User: A tyrosine on a helix stands out among the leucines, prolines and glutamates of this site. The target is a DUF2249 domain-containing protein from Gammaproteobacteria, and the binder is an antibody Fv.

Target sequence: MELRLDVRELEPPVPLERILETLEELPSDDWLKVRHSREPYPLYSLLREMGFDWSTKWQNSECIILIWHAGSPPPGDSGRRL

Starting design: VH: QVQLQESGPGLVKPSETLSLTCTVSGFLVSDYMHHWVRQAPGKGLEWLGVILSGGRTIYNTPFTSRLTISVDTSKNQFSLKLSSVTAADTAVYYCARDEDFDIDHWGQGTLVTVSS VL: EIVLTQSPDFQSVTPKEKVTITCRASQSIVDALHWYQQKPDQSPKLLIKHASTLISGIPSRFSGSGSGTDFTLTINSLEAEDAATYYCQQSYQLPFTFGQGTKLEIK

Modelled complex:
């Protein structure tokens, strides 16, 4: 199941805090979709240490980050796991 | 006014634990990320680690077995402990504040000498 | 870890001249590069963040440019007070790393 988090209008450090809090409770069969106003490069070091994989794309000047447990299958294009 | 101030012993014996405290004012310690950075005499800057606003810590690889960073919210302080020190740990130690992976304020630094 | 290599290590300059200091990263860090000034017995002072954003209160003679792996700090008409050591720092990934420093002296 896709969990969704929009942090585009939140002030630092709230975007980071919300992402990390959500990931601490993320079930192994779920993934998190984050909408961010800019690419948070240092987050990726944290994700790797916490045991997550991710993919990032830019769409309409938004940074969209999908985050899932490492070793689980990546999310499908339709927001479904294949 | 945002201020950070390092405090602790200026002299530590080899094999003992270096312990420093950063007292912050003008903000709540729990609302920011906090770094420790050091500088050996006449040398460059070395990043030691960070504690995130939620309490998670990340340490530079050489220090993972010896370094502890912690927060005391009741005293509005965060601290550094570095165990098993040698002369190579002699440096000026800086505490720093960070909001969004951009360090914006530094303490004035405190020299710690490791010597018998 | 990402290694930052500065050039030159040392430069002696005449006031009013233009100064450039370079920082090269061992991999792309996009624009996650910051410049600090440190005077003797002082803490580092942030000058420029994200390659080119001048910090409020820093004189406009300071500017930064670059992206990817190659970055430049420029001082456009050096003042005597600019004698210091300058460091670049990357925040693209943890651990954060600093360049080795460039010491700038006034003739």
């Amino acid at each position: 199941m896709e969990l969704r988090l929009d942090v585009r209008e939140l002030e630092p450090p709230v975007p980071l805090e919300r992402i990390l809090e959500t990931l601490e409770e993320l079930p192994s069969d779920d993934w998190l979709k984050v909408r961010h106003s800019r690419e948070p490069y240092p987050l990726y070091s944290l994700l790797r240490e916490m045991g997550f994989d991710w993919s990032t794309k830019w769409q309409n000047s938004e940074c969209i980050i999908l985050i899932w447990h490492a070793g689980s299958p990546p999310p499908g294009d339709s927001g479904r796991r294949l | 006014q945002v201020q950070l101030q390092e405090s602790g012993p200026g002299l530590v014996k080899p094999s003992e634990t270096l312990s420093l405290t950063c007292t912050v004012s003008g903000f709540l310690v729990s609302d920011y990320m906090h770094h420790w950075v050091r500088q050996a005499p006449g040398k460059g800057l070395e990043w030691l680690g960070v504690i995130l606003s939620g309490g998670r810590t990340i340490y530079n690889t050489p220090f993972t077995s010896r370094l502890t960073i912690s927060v005391d919210t009741s005293k509005n302080q965060f601290s550094l402990k570095l165990s098993s020190v040698t002369a190579a740990d002699t440096a000026v130690y800086y505490c720093a504040r960070d909001e969004d992976f951009d360090i914006d304020h530094w303490g004035q630094g405190t020299l710690v000498t490791v010597s018998s | 870890e990402i290694v930052l290599t500065q050039s030159p290590d040392f430069q002696s300059v005449t006031p009013k001249e233009k100064v450039t200091i370079t920082c090269r990263a061992s991999q792309s860090i996009v624009d996650a590069l910051h410049w600090y000034q440190q005077k003797p017995d002082q803490s580092p002072k942030l000058l420029i963040k994200h390659a080119s954003t001048l910090i409020s209160g820093i004189p406009s003679r300071f500017s930064g440019s670059g992206s990817g792996t190659d970055f430049t700090l420029t001082i456009n008409s050096l003042e005597a007070e600019d004698a210091a050591t300058y460091y670049c720092q990357q925040s693209y990934q943890l651990p954060f790393t600093f360049g080795q420093g460039t010491k700038l002296e006034i003739k």

How do they meet?

Advisor: Every structure here, like every gain, loss or lack of effect, is a computational estimate rather than a measurement. Numbering is sequential along each chain; H: and L: mark the binder's heavy and light chains, and target residues have no prefix.

That tyrosine, Tyr41, lies against L:Val30 and L:Tyr92, while L:Leu94 meets Ser45 and Leu46. CDR-H3 covers Pro12, Leu16 and Pro42, and CDR-H2 reaches Glu17, Leu46 and Met50. Each mutant is built on the running best and compared with it.

User: What does valine in place of L:Tyr92 do?

Advisor: This mutant is less likely to bind, by the model. The CDR-L3 tyrosine rests against Tyr41, and a short, branched valine probably cannot replace that aromatic surface. The mutant has no reliably predicted pose to confirm this.

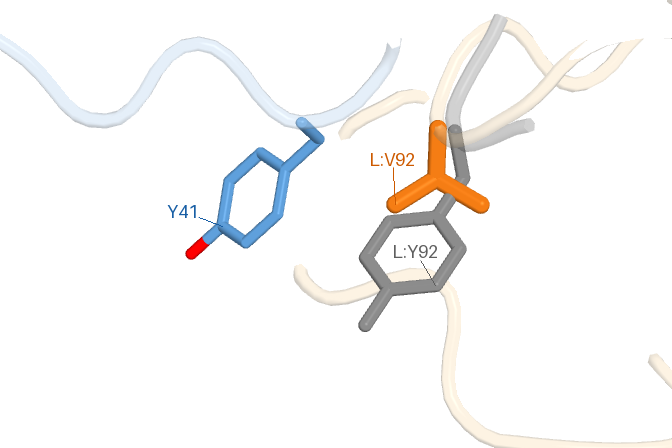
Valine in place of L:Tyr92 near Tyr41, with the old side chain gray, the new one orange and target residues blue. Only one of the repeated predictions is pictured each time, with dashes for its possible hydrogen bonds; only those that persist from model to model count as bonds in the text.

User: And isoleucine in place of L:Val30, in CDR-L1?

Advisor: It is expected to be a weaker binder than the start. The valine also touches Tyr41, and an extra carbon might crowd that spot, but the model cannot place this complex with confidence.

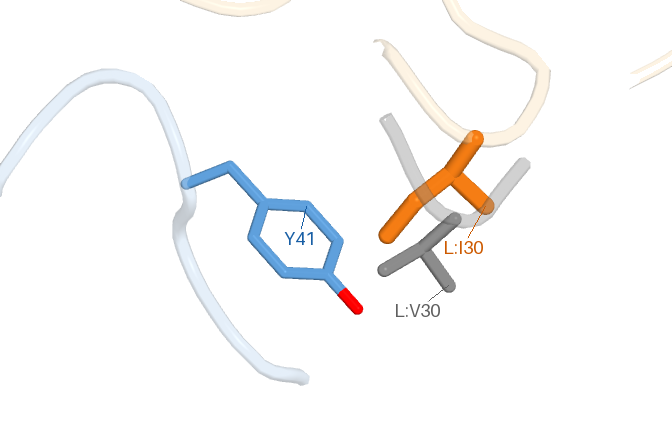
Isoleucine in place of L:Val30, near Tyr41.

User: Suppose phenylalanine in place of H:Asp31 accompanies valine in place of L:Tyr92.

Advisor: The pair is far less likely to bind, by the model. In the start, H:Asp31 in CDR-H1 only grazes Pro13, while L:Tyr92 contacts Tyr41. Since the valine alone costs less, the phenylalanine appears to add harm, though no dependable pose shows how.

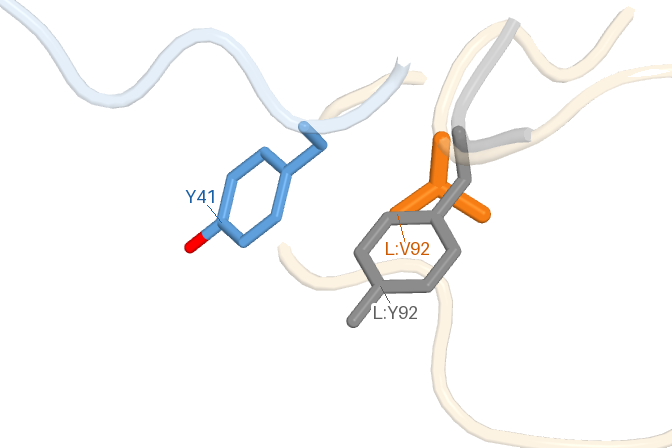
Valine in place of L:Tyr92, shown with Tyr41.

User: How about glycine in place of H:Ser53, with aspartate in place of H:Glu99?

Advisor: A weaker binder is expected, so the start remains the running best. The CDR-H2 serine hydrogen-bonds to Glu17, and the CDR-H3 glutamate lies against Pro12. Glycine has no hydroxyl and aspartate has less reach, so either could be responsible. The mutant's pose is uncertain.

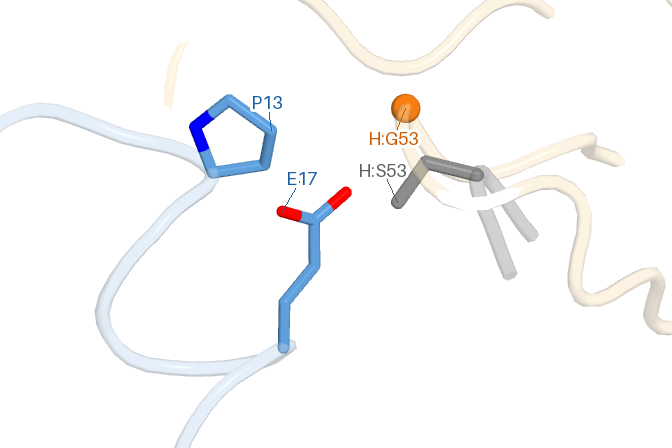
Glycine in place of H:Ser53, near Pro13 and Glu17.

User: What about tyrosine in place of H:Glu99, with glycine in place of L:Ser91?

Advisor: This mutant is expected to be a much stronger binder, and it becomes the running best with both substitutions. H:Tyr99 keeps the Pro12 contact and adds a hydrogen bond to Glu11. L:Gly91, like the serine, only brushes Pro42. Elsewhere, H:Ser53 gains contact with Pro13, and H:Asp100 with Arg38.

Tyrosine plausibly suits this target loop by offering the proline a ring and Glu11 a hydrogen-bond donor where there was a like charge. With both substitutions arriving together, however, neither can claim the gain.

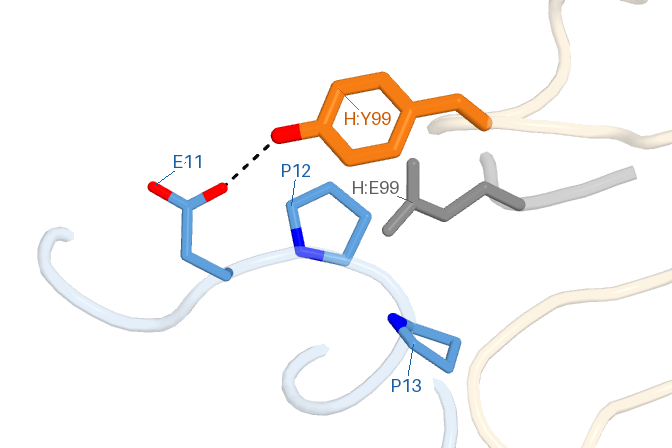
Tyrosine in place of H:Glu99, near Glu11, Pro12 and Pro13.

User: What follows from isoleucine in place of H:Ser53?

Advisor: By the model, the mutant is far less likely to bind. Isoleucine still meets Pro13, but its side chain cannot hydrogen-bond to Glu17. The bond from H:Tyr99 to Glu11 and the packing of H:Asp100 against Arg38 disappear too. Added heavy-chain contacts with Leu16 and Leu46 do not compensate, suggesting that this position needs a small polar group.

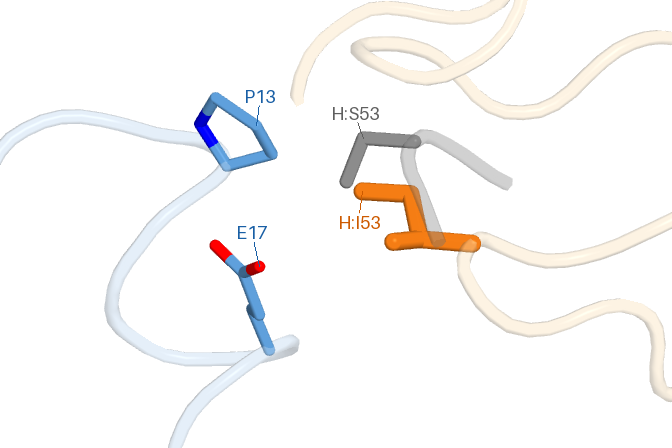
Isoleucine in place of H:Ser53, near Pro13 and Glu17.

User: And glutamine in place of L:Ala32?

Advisor: That design is more likely to bind, by the model, and becomes the running best. The CDR-L1 alanine has no consistent target contact, whereas glutamine reaches Tyr41. L:Leu94 also regains contact with Leu46. The longer, neutral side chain probably fills unused space beside the tyrosine ring.

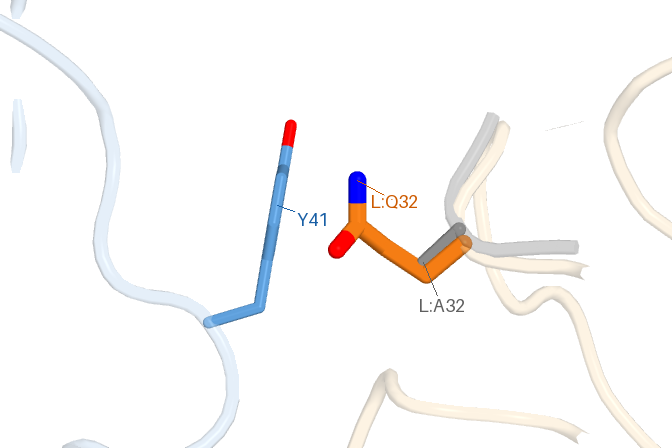
Glutamine in place of L:Ala32, beside Tyr41.

User: How does leucine in place of H:Ile103 fare, together with lysine in place of L:Gln32?

Advisor: The combination is expected to be a weaker binder, so neither is kept. Neither isoleucine nor leucine at this CDR-H3 position steadily touches the target. Lysine still contacts Tyr41, while H:Ser53 loses Pro13. A charge may suit the ring's surroundings less than an amide, or leucine may alter the loop; the contacts do not settle it.

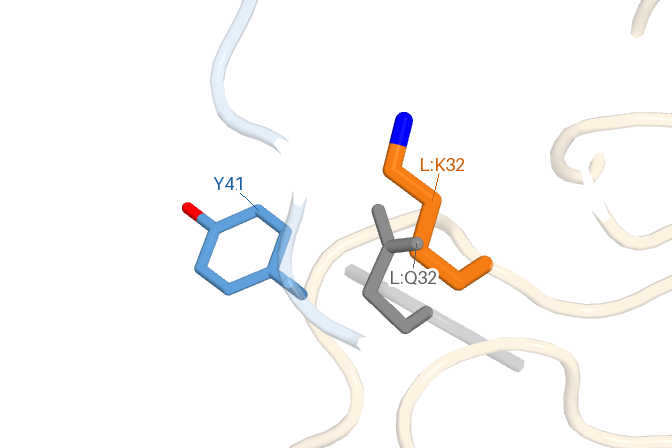
Lysine in place of L:Gln32, beside Tyr41.

User: What about lysine in place of L:Gln93?

Advisor: It is about as likely to bind as the running best, by the model, and is not carried forward. The CDR-L3 glutamine only skims Pro42 and Ser45. Lysine sits near the similarly charged Arg48, while L:Phe96 gains contact with Pro42. These effects may cancel, or both may be small.

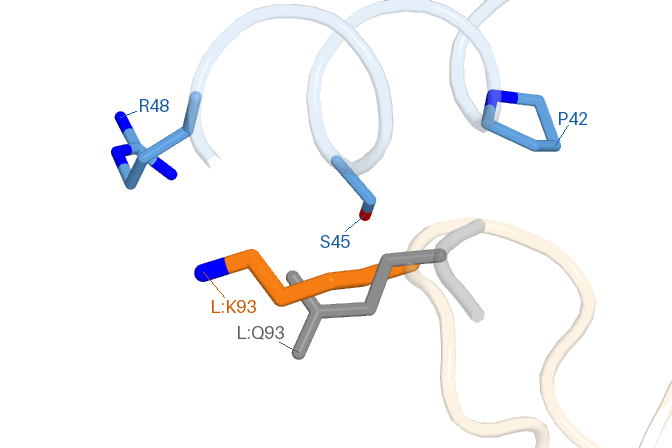
Lysine in place of L:Gln93, with Pro42, Ser45 and Arg48.

User: And valine in place of H:Tyr32, plus aspartate in place of H:Gly54?

Advisor: Together they make the design less likely to bind, by the model. Neither original residue holds a steady target contact. The CDR-H1 valine grazes Pro13, and the CDR-H2 aspartate brings negative charge close to Glu24. H:Ser53 loses Pro13, although the light chain adds packing at Pro42 and Ser45. Repulsion is a plausible cause, but so is removing the tyrosine.

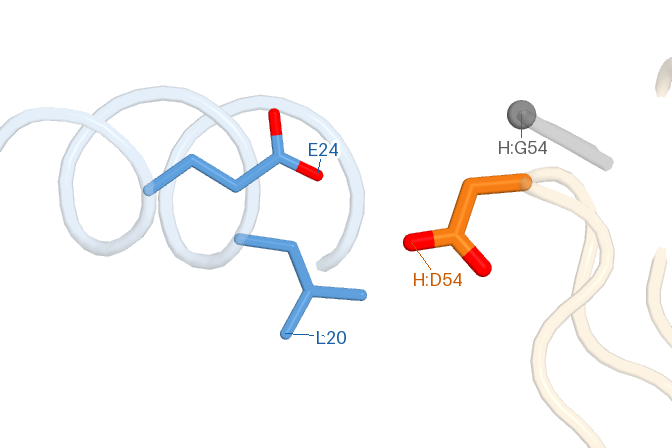
Aspartate in place of H:Gly54, near Leu20 and Glu24.

User: What happens with glycine in place of L:Leu94?

Advisor: A much weaker binder is expected. This CDR-L3 leucine lies against Leu46 and makes a backbone hydrogen bond to Ser45. Glycine loses both interactions and scarcely reaches Ser45. Because even the backbone bond goes, the side chain probably helps position the loop as well as covering hydrophobic surface.

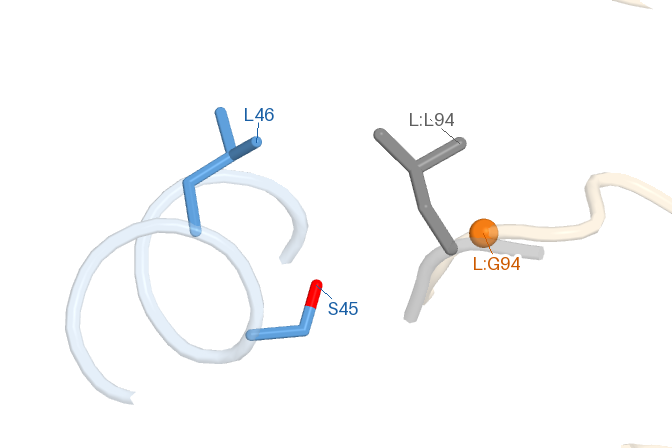
Glycine in place of L:Leu94, near Ser45 and Leu46.

User: And aspartate in place of H:Tyr32, on its own?

Advisor: By the model, this one is far less likely to bind. The tyrosine has no lasting target contact, and aspartate only brushes Pro13. Yet H:Ser53 loses both Pro13 and its bond to Glu17, and H:Tyr99 loses its bond to Glu11. The ring may brace neighbouring loops, which would also fit the decline of the mutant carrying valine here.

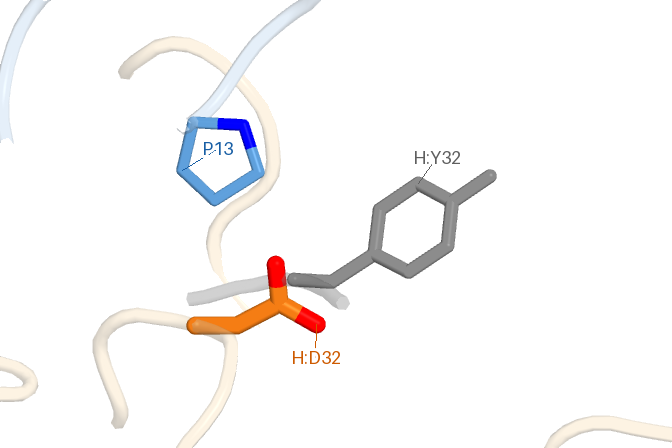
Aspartate in place of H:Tyr32, near Pro13.

User: What does tyrosine in place of H:Arg56 do?

Advisor: The mutant is expected to be a weaker binder. The CDR-H2 arginine forms a salt bridge with Glu24 and lies along Met50. Tyrosine lacks the charge and hardly meets Met50, while H:Ser53 loses packing with Pro13 and Glu17. A long, positive side chain seems to serve this partly acidic, partly hydrophobic patch better than a ring.

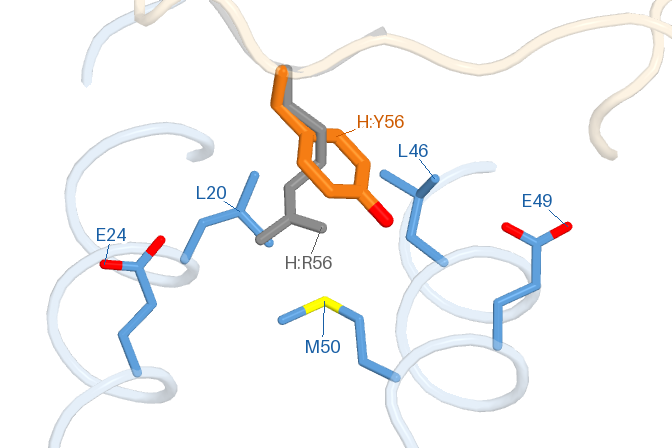
Tyrosine in place of H:Arg56, with Leu20, Glu24, Leu46, Glu49 and Met50.

User: How about tryptophan in place of H:Asp100, with leucine in place of L:Gln93?

Advisor: That mutant is far less likely to bind, by the model. The CDR-H3 aspartate touches Pro12 and forms a salt bridge with Arg38. Tryptophan instead contacts Leu16, Ile19, His36, Arg38 and Pro40, with backbone-mediated hydrogen bonds to Arg38. L:Leu93, like the glutamine, only skims Pro42 and Ser45.

The pose shifts, H:Tyr99 loses its bond to Glu11, and L:Leu94 leaves Leu46. The bulky ring probably gains its contacts at the expense of the existing fit, although the leucine's share is not isolated.

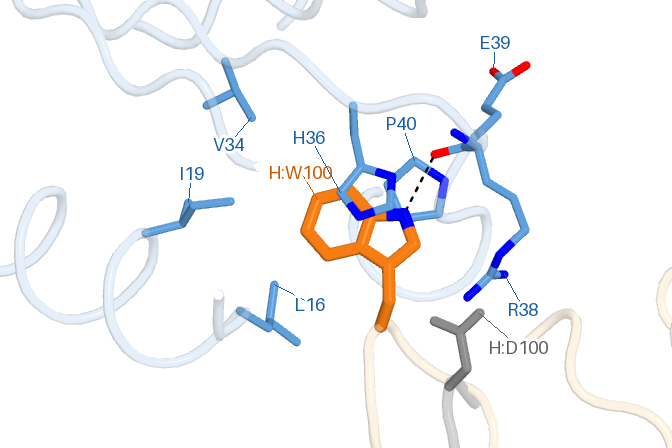
Tryptophan in place of H:Asp100, with target residues including Leu16, Ile19, His36, Arg38 and Pro40.

User: And leucine in place of H:Tyr99?

Advisor: The expectation is a weaker binder. Leucine keeps Pro12 and adds Pro13, but cannot hydrogen-bond to Glu11, and H:Ser53 loses packing with Pro13 and Glu17. This single substitution suggests that tyrosine offers more than hydrophobic bulk, probably through its hydroxyl.

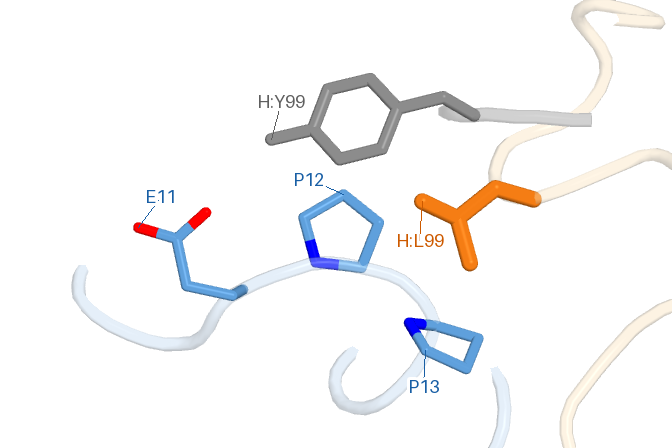
Leucine in place of H:Tyr99, near Glu11, Pro12 and Pro13.

User: What about tryptophan in place of H:Phe101?

Advisor: It is expected to be a stronger binder and becomes the running best. The CDR-H3 phenylalanine contacts Leu16 and Pro42; tryptophan keeps both and extends to Leu46. L:Leu94 trades packing against Leu46 for Ser45, and L:Phe96 meets Pro42. The larger ring seems to fill the hydrophobic patch between the helices more completely.

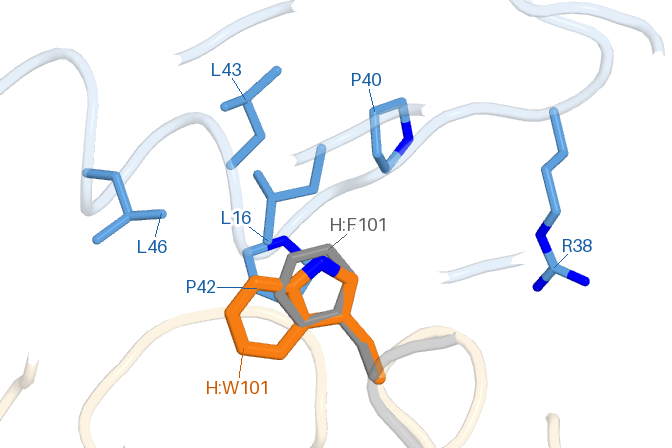
Tryptophan in place of H:Phe101, with target residues including Leu16, Pro42 and Leu46.

User: Which design ranks highest overall?

Advisor: The one carrying H:Tyr99, H:Trp101, L:Gln32 and L:Gly91. It is expected to be a much stronger binder than the start, and its interface is predicted with confidence.

Its sequence: VH: QVQLQESGPGLVKPSETLSLTCTVSGFLVSDYMHHWVRQAPGKGLEWLGVILSGGRTIYNTPFTSRLTISVDTSKNQFSLKLSSVTAADTAVYYCARDYDWDIDHWGQGTLVTVSS VL: EIVLTQSPDFQSVTPKEKVTITCRASQSIVDQLHWYQQKPDQSPKLLIKHASTLISGIPSRFSGSGSGTDFTLTINSLEAEDAATYYCQQGYQLPFTFGQGTKLEIK

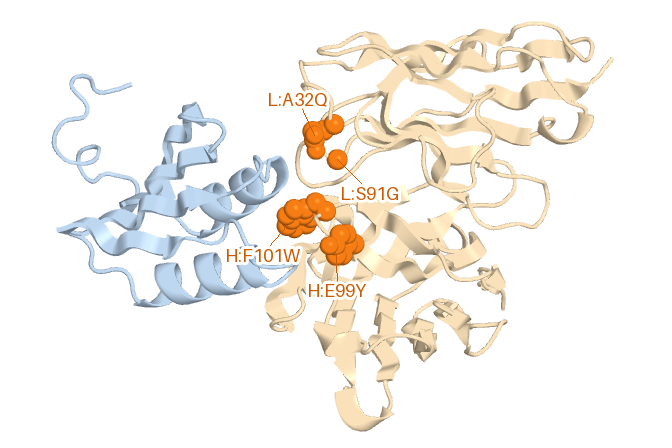
The whole final complex, with the target pale blue, the binder pale orange and side chains that differ from the start as orange spheres.

User: So what does this target want from a binder?

Advisor: The predictions favor a hydrophobic centre, with a large aromatic, H:Trp101, across Leu16, Pro42 and Leu46, flanked by H:Met33, H:Leu52, H:Ile58 and L:Phe96. Around Tyr41 they favor aromatic L:Tyr92, compact L:Val30 and neutral L:Gln32, with L:Leu94 holding its loop against Ser45.

At the edges, they favor matched polar partners: hydroxyls from H:Tyr99 and H:Ser53 for Glu11 and Glu17, positive H:Arg56 for Glu24, and negative H:Asp100 for Arg38. H:Tyr32 appears worth keeping even without a steady contact.

They disfavor trading those polar partners for hydrophobic bulk, trimming L:Tyr92 or L:Leu94 and, less certainly, placing an acid beside Glu24.